# A helical minibinder against a KaiB domain-containing protein

The starting design is an 89-residue minibinder that lays helices 4 and 5 across a KaiB domain-containing protein from Hyphomicrobiales, with helix 1 alongside.

Target: MSPSLDMNATGARCRLELYVAGDTLNSRRAAQNLKRLMEDLIEPVTVTTVDVLKEPKLAFEQGIFVTPSLIARDGERMSLVIGDLSDQELVVRSLEPLGLIANRRP

Starting design: MRQKIKALRRALRVLLGMSPEEIERADESFDGRDEEYENLSEEEKKEILREEALTLEAVVEGFKSSSGKTKEEKIKLLKKIIAELEARL

In silico complex, binder last:
Amino acid sequence: MSPSLDMNATGARCRLELYVAGDTLNSRRAAQNLKRLMEDLIEPVTVTTVDVLKEPKLAFEQGIFVTPSLIARDGERMSLVIGDLSDQELVVRSLEPLGLIANRRP
Amino acid sequence: MRQKIKALRRALRVLLGMSPEEIERADESFDGRDEEYENLSEEEKKEILREEALTLEAVVEGFKSSSGKTKEEKIKLLKKIIAELEARL
Repeated sequence: MSPSLDMNATGARCRLELYVAGDTLNSRRAAQNLKRLMEDLIEPVTVTTVDVLKEPKLAFEQGIFVTPSLIARDGERMSLVIGDLSDQELVVRSLEPLGLIANRRP
Repeated sequence: MRQKIKALRRALRVLLGMSPEEIERADESFDGRDEEYENLSEEEKKEILREEALTLEAVVEGFKSSSGKTKEEKIKLLKKIIAELEARL
């Protein structure tokens, strides 16, 4: 019953990757807002923070030309949220299609 | 965001040798001042410019150090992302 689960990651279906440019005010805001966002998620996630100054090759190859930016991945699907994540409605709209956060629909 | 897009276009010109006229023409069709930026305090403006400079440094370095793609493919990616950012305005 578990062979496919044993072959996958630690059980998290989705990854959140936060791209920042060193220690800027906006990067700190994004990290704080990400922590708050984590409380609203309805599925477990793996979270990674990438400093584009330390990993410029990775950031370029992922198409991250503006920081802070959040990439949420579910296998082949991905969503990009640009900015410090302070616009919670934007975050919800961006992550809801991946099933990561509840839609406020009645 | 408009300031970041303008900075990216300037970086693209440097990396590609694109003419300034091509970049300026796109800016003219992008007829919006960054009024939100202009209303910020001087401290906030400095923080925005600092982050823009840091991020641009990373983009240029990533362009140079990225392997597995030709220069033309990397240029395409940069142009594509710039267009996507413009579409978000």

Helices 4 and 5 cover the target's Phe60 and Phe65, while the binder's Glu51 and Thr55 hydrogen-bond to target Thr67. All structures and binding verdicts here come from computation, not experiment. Each trial mutates the binder and is compared with the parent sequence, the best design so far.

## Helix 4 and the surrounding contacts

Trial 1 puts threonine in place of Ala58, which rests on target Val52, and lysine in place of Leu85, which rests on target Val66. Predicted binding is greatly reduced, and no reliable pose emerges. Threonine may crowd a tight spot, or lysine may bring charge to a greasy one.

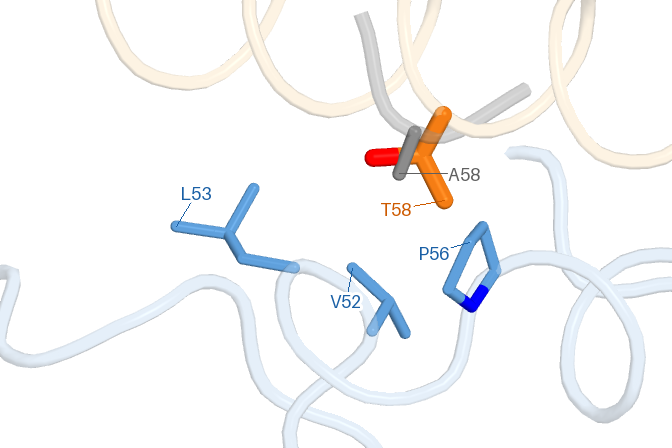
Threonine in place of Ala58 near target Val52, Leu53 and Pro56, with the old side chain gray, the new one orange and target residues blue. Dashes in these pictures mark polar contacts in a single prediction; a bond that most other predictions lack is treated as absent in the text.

Trial 2 has glutamate in place of Ala58 and isoleucine in place of both Glu61 and Phe63. The original residues touch target Val52, Pro56 and Phe60, respectively. This is a much poorer predicted binder, with uncertain docking. A carboxylate beside valine is one suspect, and the loss of an aromatic partner for target Phe60 is another.

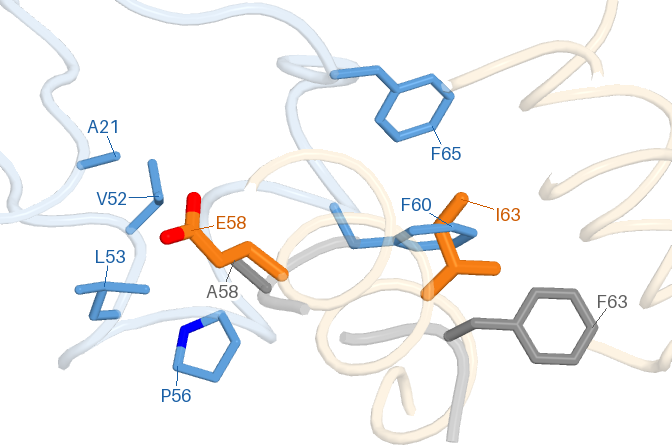
Glutamate in place of Ala58 and isoleucine in place of Phe63, overlaid on the earlier pose near target Val52 and Phe60.

Trial 3 brings glutamine in place of Leu8, asparagine in place of Glu61 and isoleucine in place of Leu77. Both leucines touch target Phe65, Leu77 also meets target Phe60, and Glu61 lies on target Pro56. The variant is inferior by the score. Asn61 keeps its contact, but Gln8 and Ile77 both let go of target Phe65, and helix 1 loses other contacts. Small gains elsewhere apparently cannot compensate.

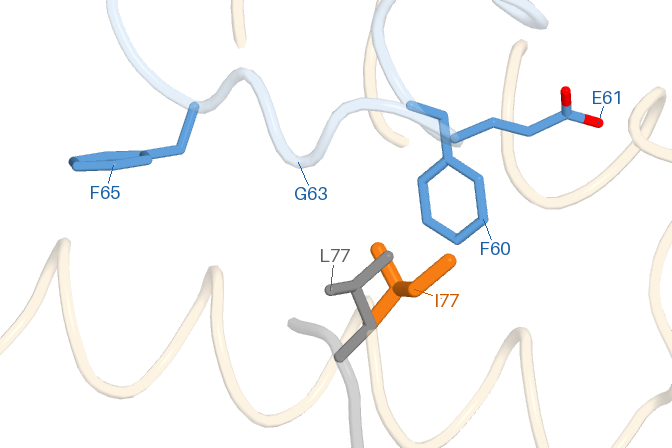
Isoleucine in place of Leu77, beside target Phe60 and Phe65.

In trial 4 we have isoleucine in place of Leu54, aspartate in place of Ser65 and glutamate in place of Leu85. The leucines meet target Leu53 and Val66, respectively, and the serine grazes target Lys57. The set is predicted to be very harmful, leaving no dependable pose. Charge at position 85 is again a possible cause, though not an isolated one.

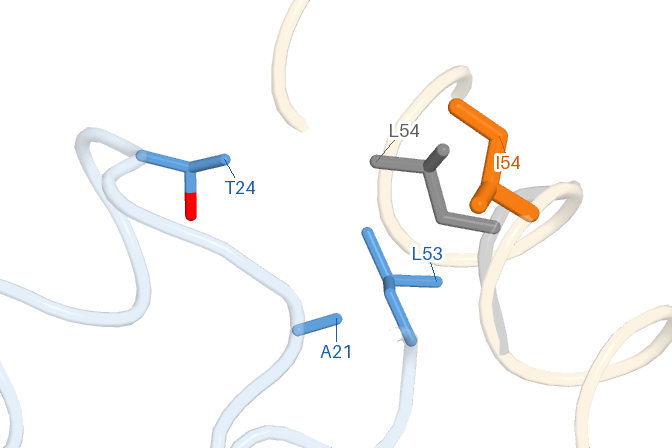
Isoleucine in place of Leu54, near target Ala21, Thr24 and Leu53.

Trial 5 uses tryptophan in place of both Leu8 and Ser65, with valine in place of Leu78. The two leucines contact target Phe65, while the serine lies at the interface's edge. Predicted binding is sharply reduced, and the binder cannot be placed with confidence. Enlarging one leucine and shortening the other may spoil the fit around that ring.

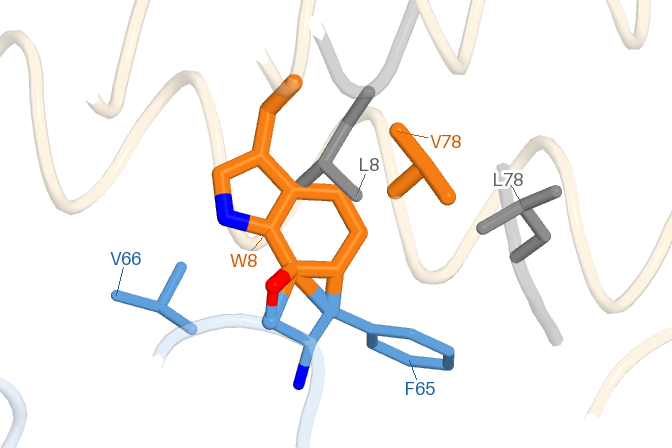
Tryptophan in place of Leu8 and valine in place of Leu78, near target Phe65 and Val66.

## The polar patch and the loop after helix 4

Trial 6 combines isoleucine in place of Glu51, methionine in place of Ser66 and phenylalanine in place of Lys74. Glu51 touches target Thr24 and hydrogen-bonds to target Asn26 and Thr67. Ser66 hydrogen-bonds to target Glu61, and Lys74 lies against target Phe60. The result is far inferior by the score and has no trustworthy pose. Isoleucine cannot replace glutamate's hydrogen bonds, which may explain it.

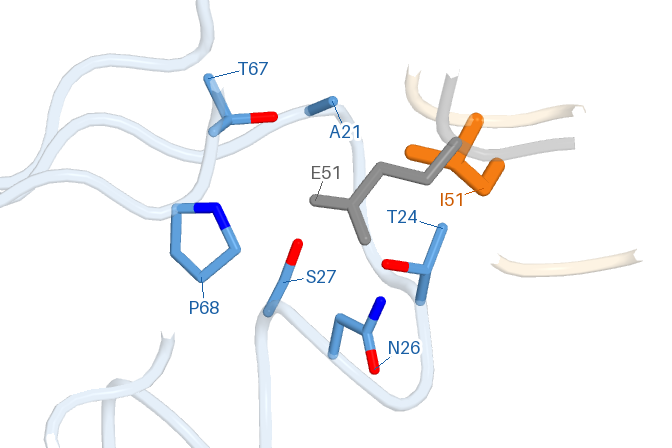
Isoleucine in place of Glu51, among target Thr24, Asn26 and Thr67.

Trial 7 puts phenylalanine in place of both Ser66 and Ser67, which hydrogen-bond to target Glu61 and Lys57, respectively. It adds methionine in place of Leu78, a partner of target Phe65. Predicted binding is essentially unchanged, so the parent sequence stays. Phe66 lies against target Lys57, Phe60 and Glu61, Met78 reaches both target rings, and Phe67 finds no lasting partner. New packing may offset the lost hydrogen bonds.

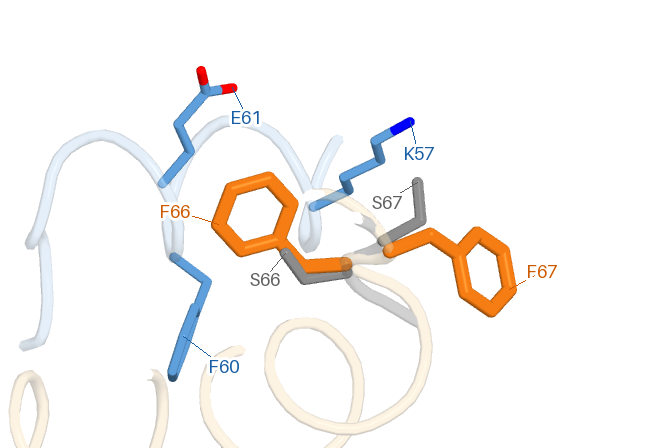
Phenylalanine in place of Ser66 and Ser67, near target Lys57, Phe60 and Glu61.

Trial 8 repeats isoleucine in place of the hydrogen-bonding Glu51. With it come alanine in place of the peripheral Ser65 and threonine in place of Ile81, which touches target Gly63 and Phe65. The variant is a far poorer predicted binder, again without a credible pose. Sharing a mutation with trial 6 strengthens the case for Glu51, although a polar residue at 81 could also hurt.

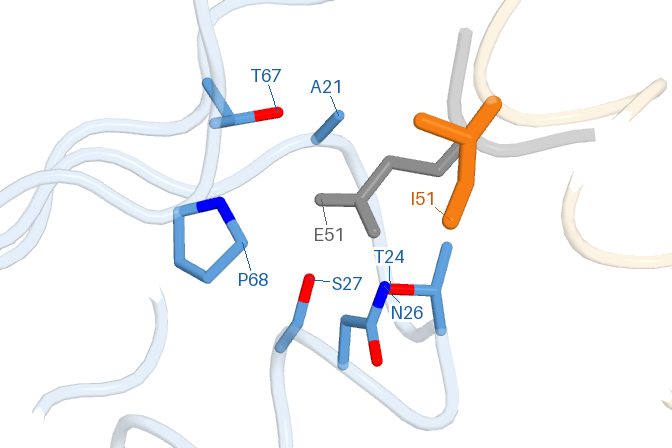
Isoleucine in place of Glu51, with target Thr24, Ser27 and Thr67 nearby.

## Helices 1 and 5 and the aromatic patch

Trial 9 introduces asparagine in place of Lys4 and arginine in place of Lys71. Lys4 touches target Val66 and hydrogen-bonds to the backbone of target Thr67, while Lys71 has no regular partner. The pair is predicted to be helpful and is carried forward. Asn4 keeps only the valine contact. Binder Glu51 loses its bond to target Asn26 but now nestles against target Thr67, and binder Thr55 reaches target Phe65. Helix 4 may sit more snugly, though neither mutation can take sole credit.

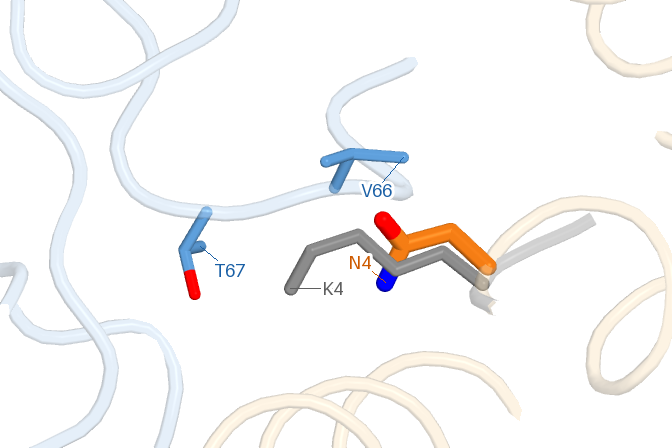
Asparagine in place of Lys4, beside target Val66 and Thr67.

Trial 10 has valine in place of Ala11, arginine in place of Lys76 and phenylalanine in place of Leu78. Only Leu78 consistently touches the target, at Phe65. Predicted binding is improved, making this the parent sequence. Phe78 keeps that contact and binder Ser66 gains target Phe60, while binder Thr55 and Val59 each lose a ring contact. These exchanges offer no clear explanation.

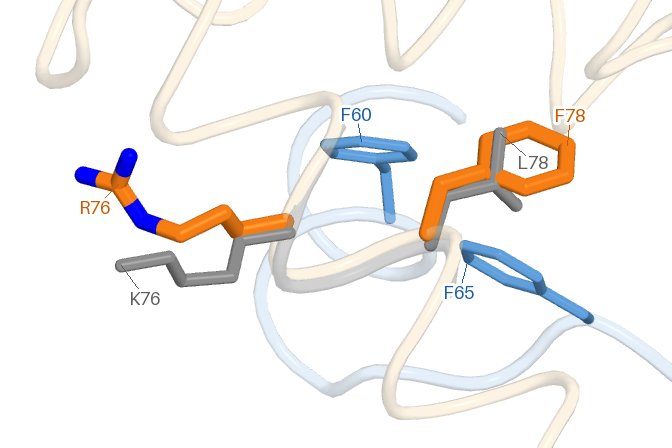
Phenylalanine in place of Leu78 and arginine in place of Lys76, with target Phe60 and Phe65.

Trial 11 tests alanine in place of Ser29, which is off the interface, and glycine in place of Lys74, which leans on target Phe60. The combination is predicted to be strongly harmful. The pose shifts, Gly74 makes no stable contact, and binder Leu77 and Ile81 leave target Phe60 and Phe65, respectively. In this background, the lysine's long chain may help seat helix 5.

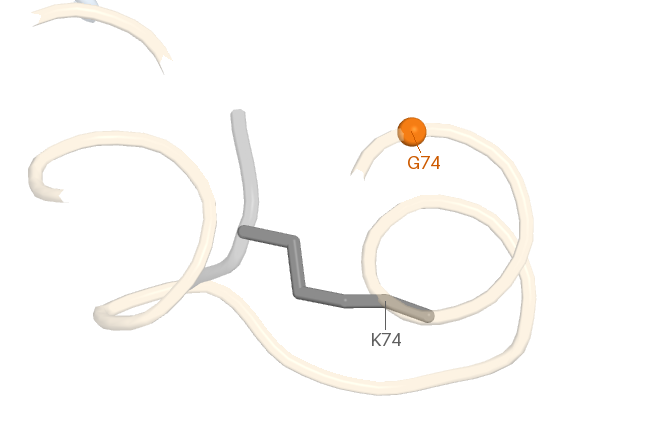
Glycine in place of Lys74, with the old binder overlaid on the new pose and no target residue close enough to draw.

Trial 12 takes glycine in place of Ser67, now just brushing target Lys57, and valine in place of Leu85, which meets target Val66. By the score, it is far inferior. Neither new residue holds a contact, and binder Leu77 loses target Phe60. Valine may be too short to reach, or glycine may loosen the loop.

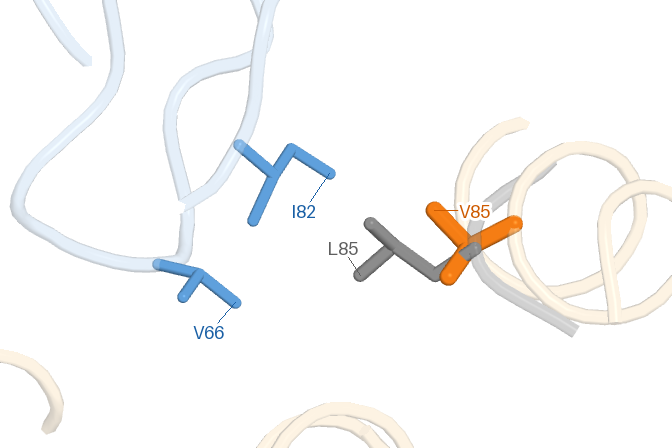
Valine in place of Leu85, near target Val66 and Ile82.

Trial 13 puts tyrosine in place of both Phe30 and Arg33, loop residues off the interface, and again glycine in place of Lys74, the neighbor of target Phe60. Predicted binding is heavily reduced. Gly74 only skims the target rings, and binder Leu77, Ile81 and Leu85 all lose contacts. The resemblance to trial 11 points toward the glycine.

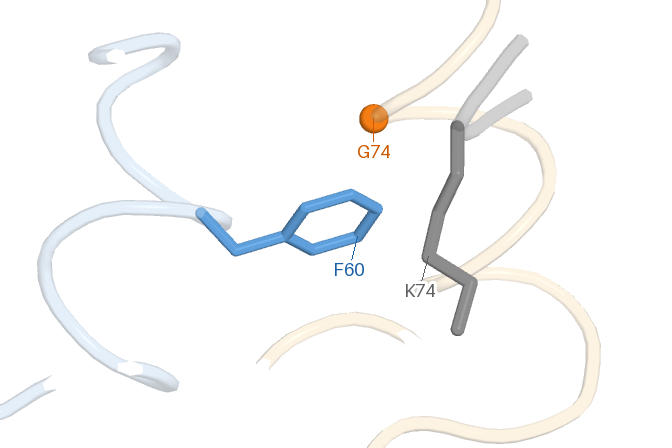
Glycine in place of Lys74 near target Phe60, with the old binder overlaid on the new pose.

Trial 14 pairs glutamate in place of Leu54, which contacts target Leu53, with tyrosine in place of Gly62, which skims target Pro56, Lys57 and Phe60. This is a much poorer predicted binder with no settled pose. There may be no room for a ring at 62, and a charge is an unlikely match for the target's leucine.

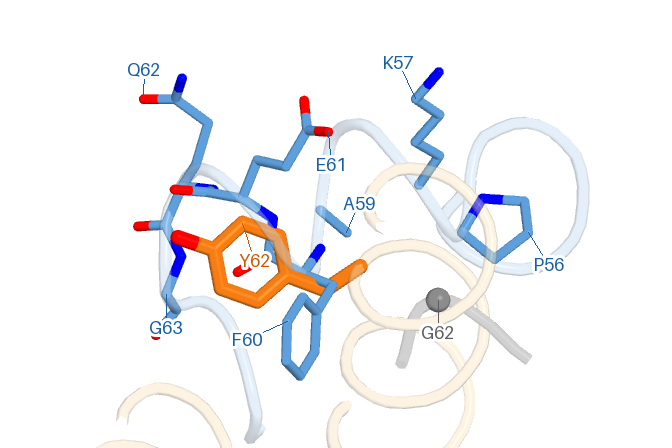
Tyrosine in place of Gly62, overlaid on the earlier pose near target Pro56, Lys57 and Phe60.

Trial 15 revisits alanine in place of the noncontacting Ser29 and glycine in place of Lys74, adding leucine in place of Phe78. Lys74 and Phe78 touch target Phe60 and Phe65, respectively. The variant is a better predicted binder and becomes the parent sequence. Leu78 holds target Phe65 and Gly74 grazes both rings. Despite some losses elsewhere, binder Asn4, Leu8 and Val59 gain target Ile82, Val66 and Phe60, respectively.

Only position 78 separates this design from trial 11, so leucine makes the difference in this background. Perhaps glycine lets helix 5 settle in a way that a bulky ring one turn along would obstruct.

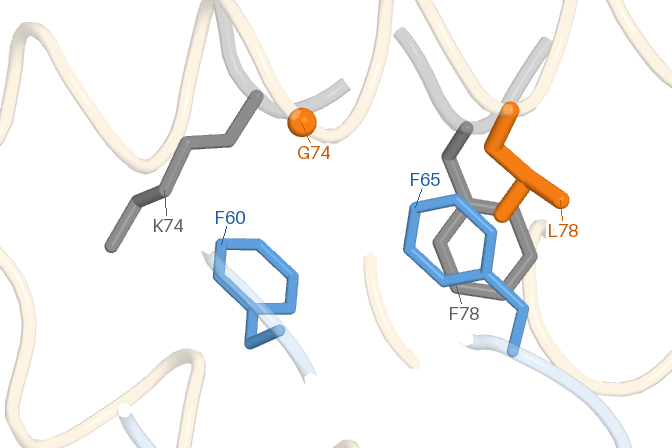
Leucine in place of Phe78 and glycine in place of Lys74 near target Phe60 and Phe65, with the old binder overlaid on the new pose.

Trial 16 brings tyrosine in place of both Phe30 and Arg33, plus alanine in place of Gly68, none of which has a steady target partner. The mutations are predicted to be harmless but are not kept. All remain out of contact, further suggesting that the tyrosines are bystanders in trial 13.

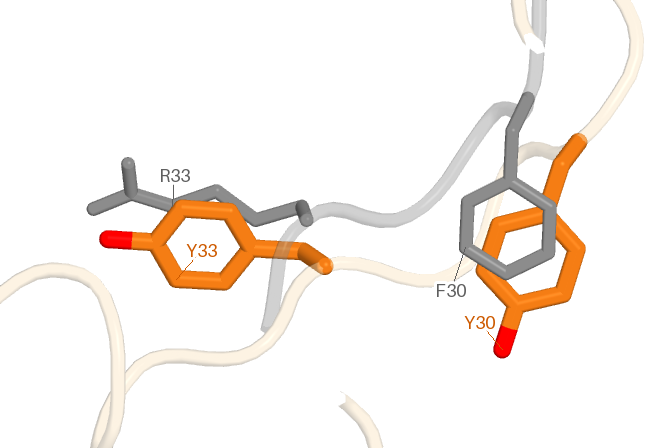
Tyrosine in place of Phe30 and Arg33, with no target residue close enough to draw.

Trial 17 uses tyrosine in place of the noncontacting Arg33, valine in place of Ile48 and lysine in place of Gly74. Ile48 brushes target Asn26, and Gly74 brushes both target rings. Predicted binding is greatly reduced. Lys74 regains target Phe60, but binder Thr70 loses it and binder Asn4 leaves target Ile82. Lysine may disturb the new seating, although the valine could contribute.

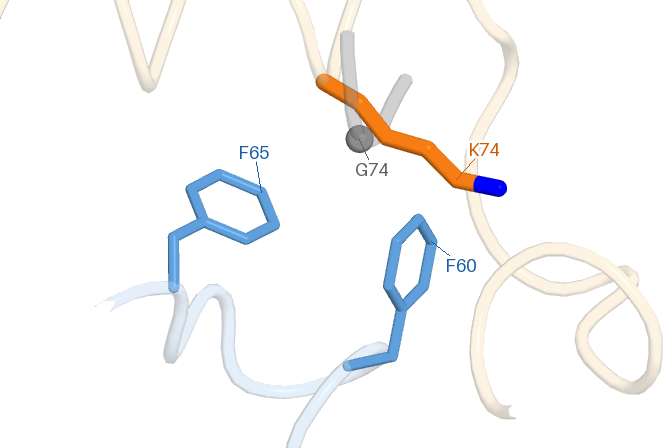
Lysine in place of Gly74, beside target Phe60 and Phe65.

## The whole interface

The best design comes from trial 15 and is a far better predicted binder than the start, with a confidently modelled interface. It carries the new Asn4, Val11, Ala29, Arg71, Gly74 and Arg76, with Leu78 restored.

Final design: MRQNIKALRRVLRVLLGMSPEEIERADEAFDGRDEEYENLSEEEKKEILREEALTLEAVVEGFKSSSGKTREEGIRLLKKIIAELEARL

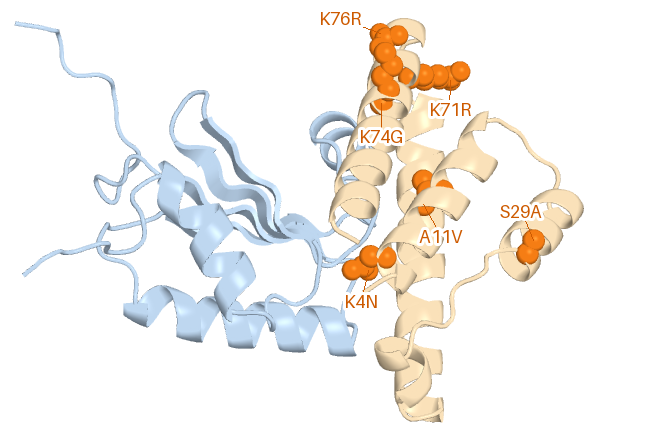
The final complex, with the target pale blue, the binder pale orange and side chains that differ from the start as orange spheres.

The predictions favor hydrophobic cover for the target's two rings. Binder Leu8, Val59, Leu77, Leu78 and Ile81 surround target Phe65, while binder Val59, Phe63, Ser66 and Thr70 meet target Phe60. Positions 74 and 78 are best chosen together, since glycine at 74 is favored with leucine at 78 but not with phenylalanine.

Along helix 4, the models favor Leu54 against target Leu53 and small residues at binder positions 58 and 62. The polar patch suits binder Glu51, which hydrogen-bonds to target Thr24, Ser27 and Thr67, supported by binder Thr55. Binder Glu44 adds a salt bridge to target Arg29.

Since every trial combines mutations, the cautions are inferences. The predictions argue against a hydrophobic residue at binder position 51, charge at 54, 58 or 85, a shorter side chain at 85, bulk at 62, and polar replacements around target Phe65.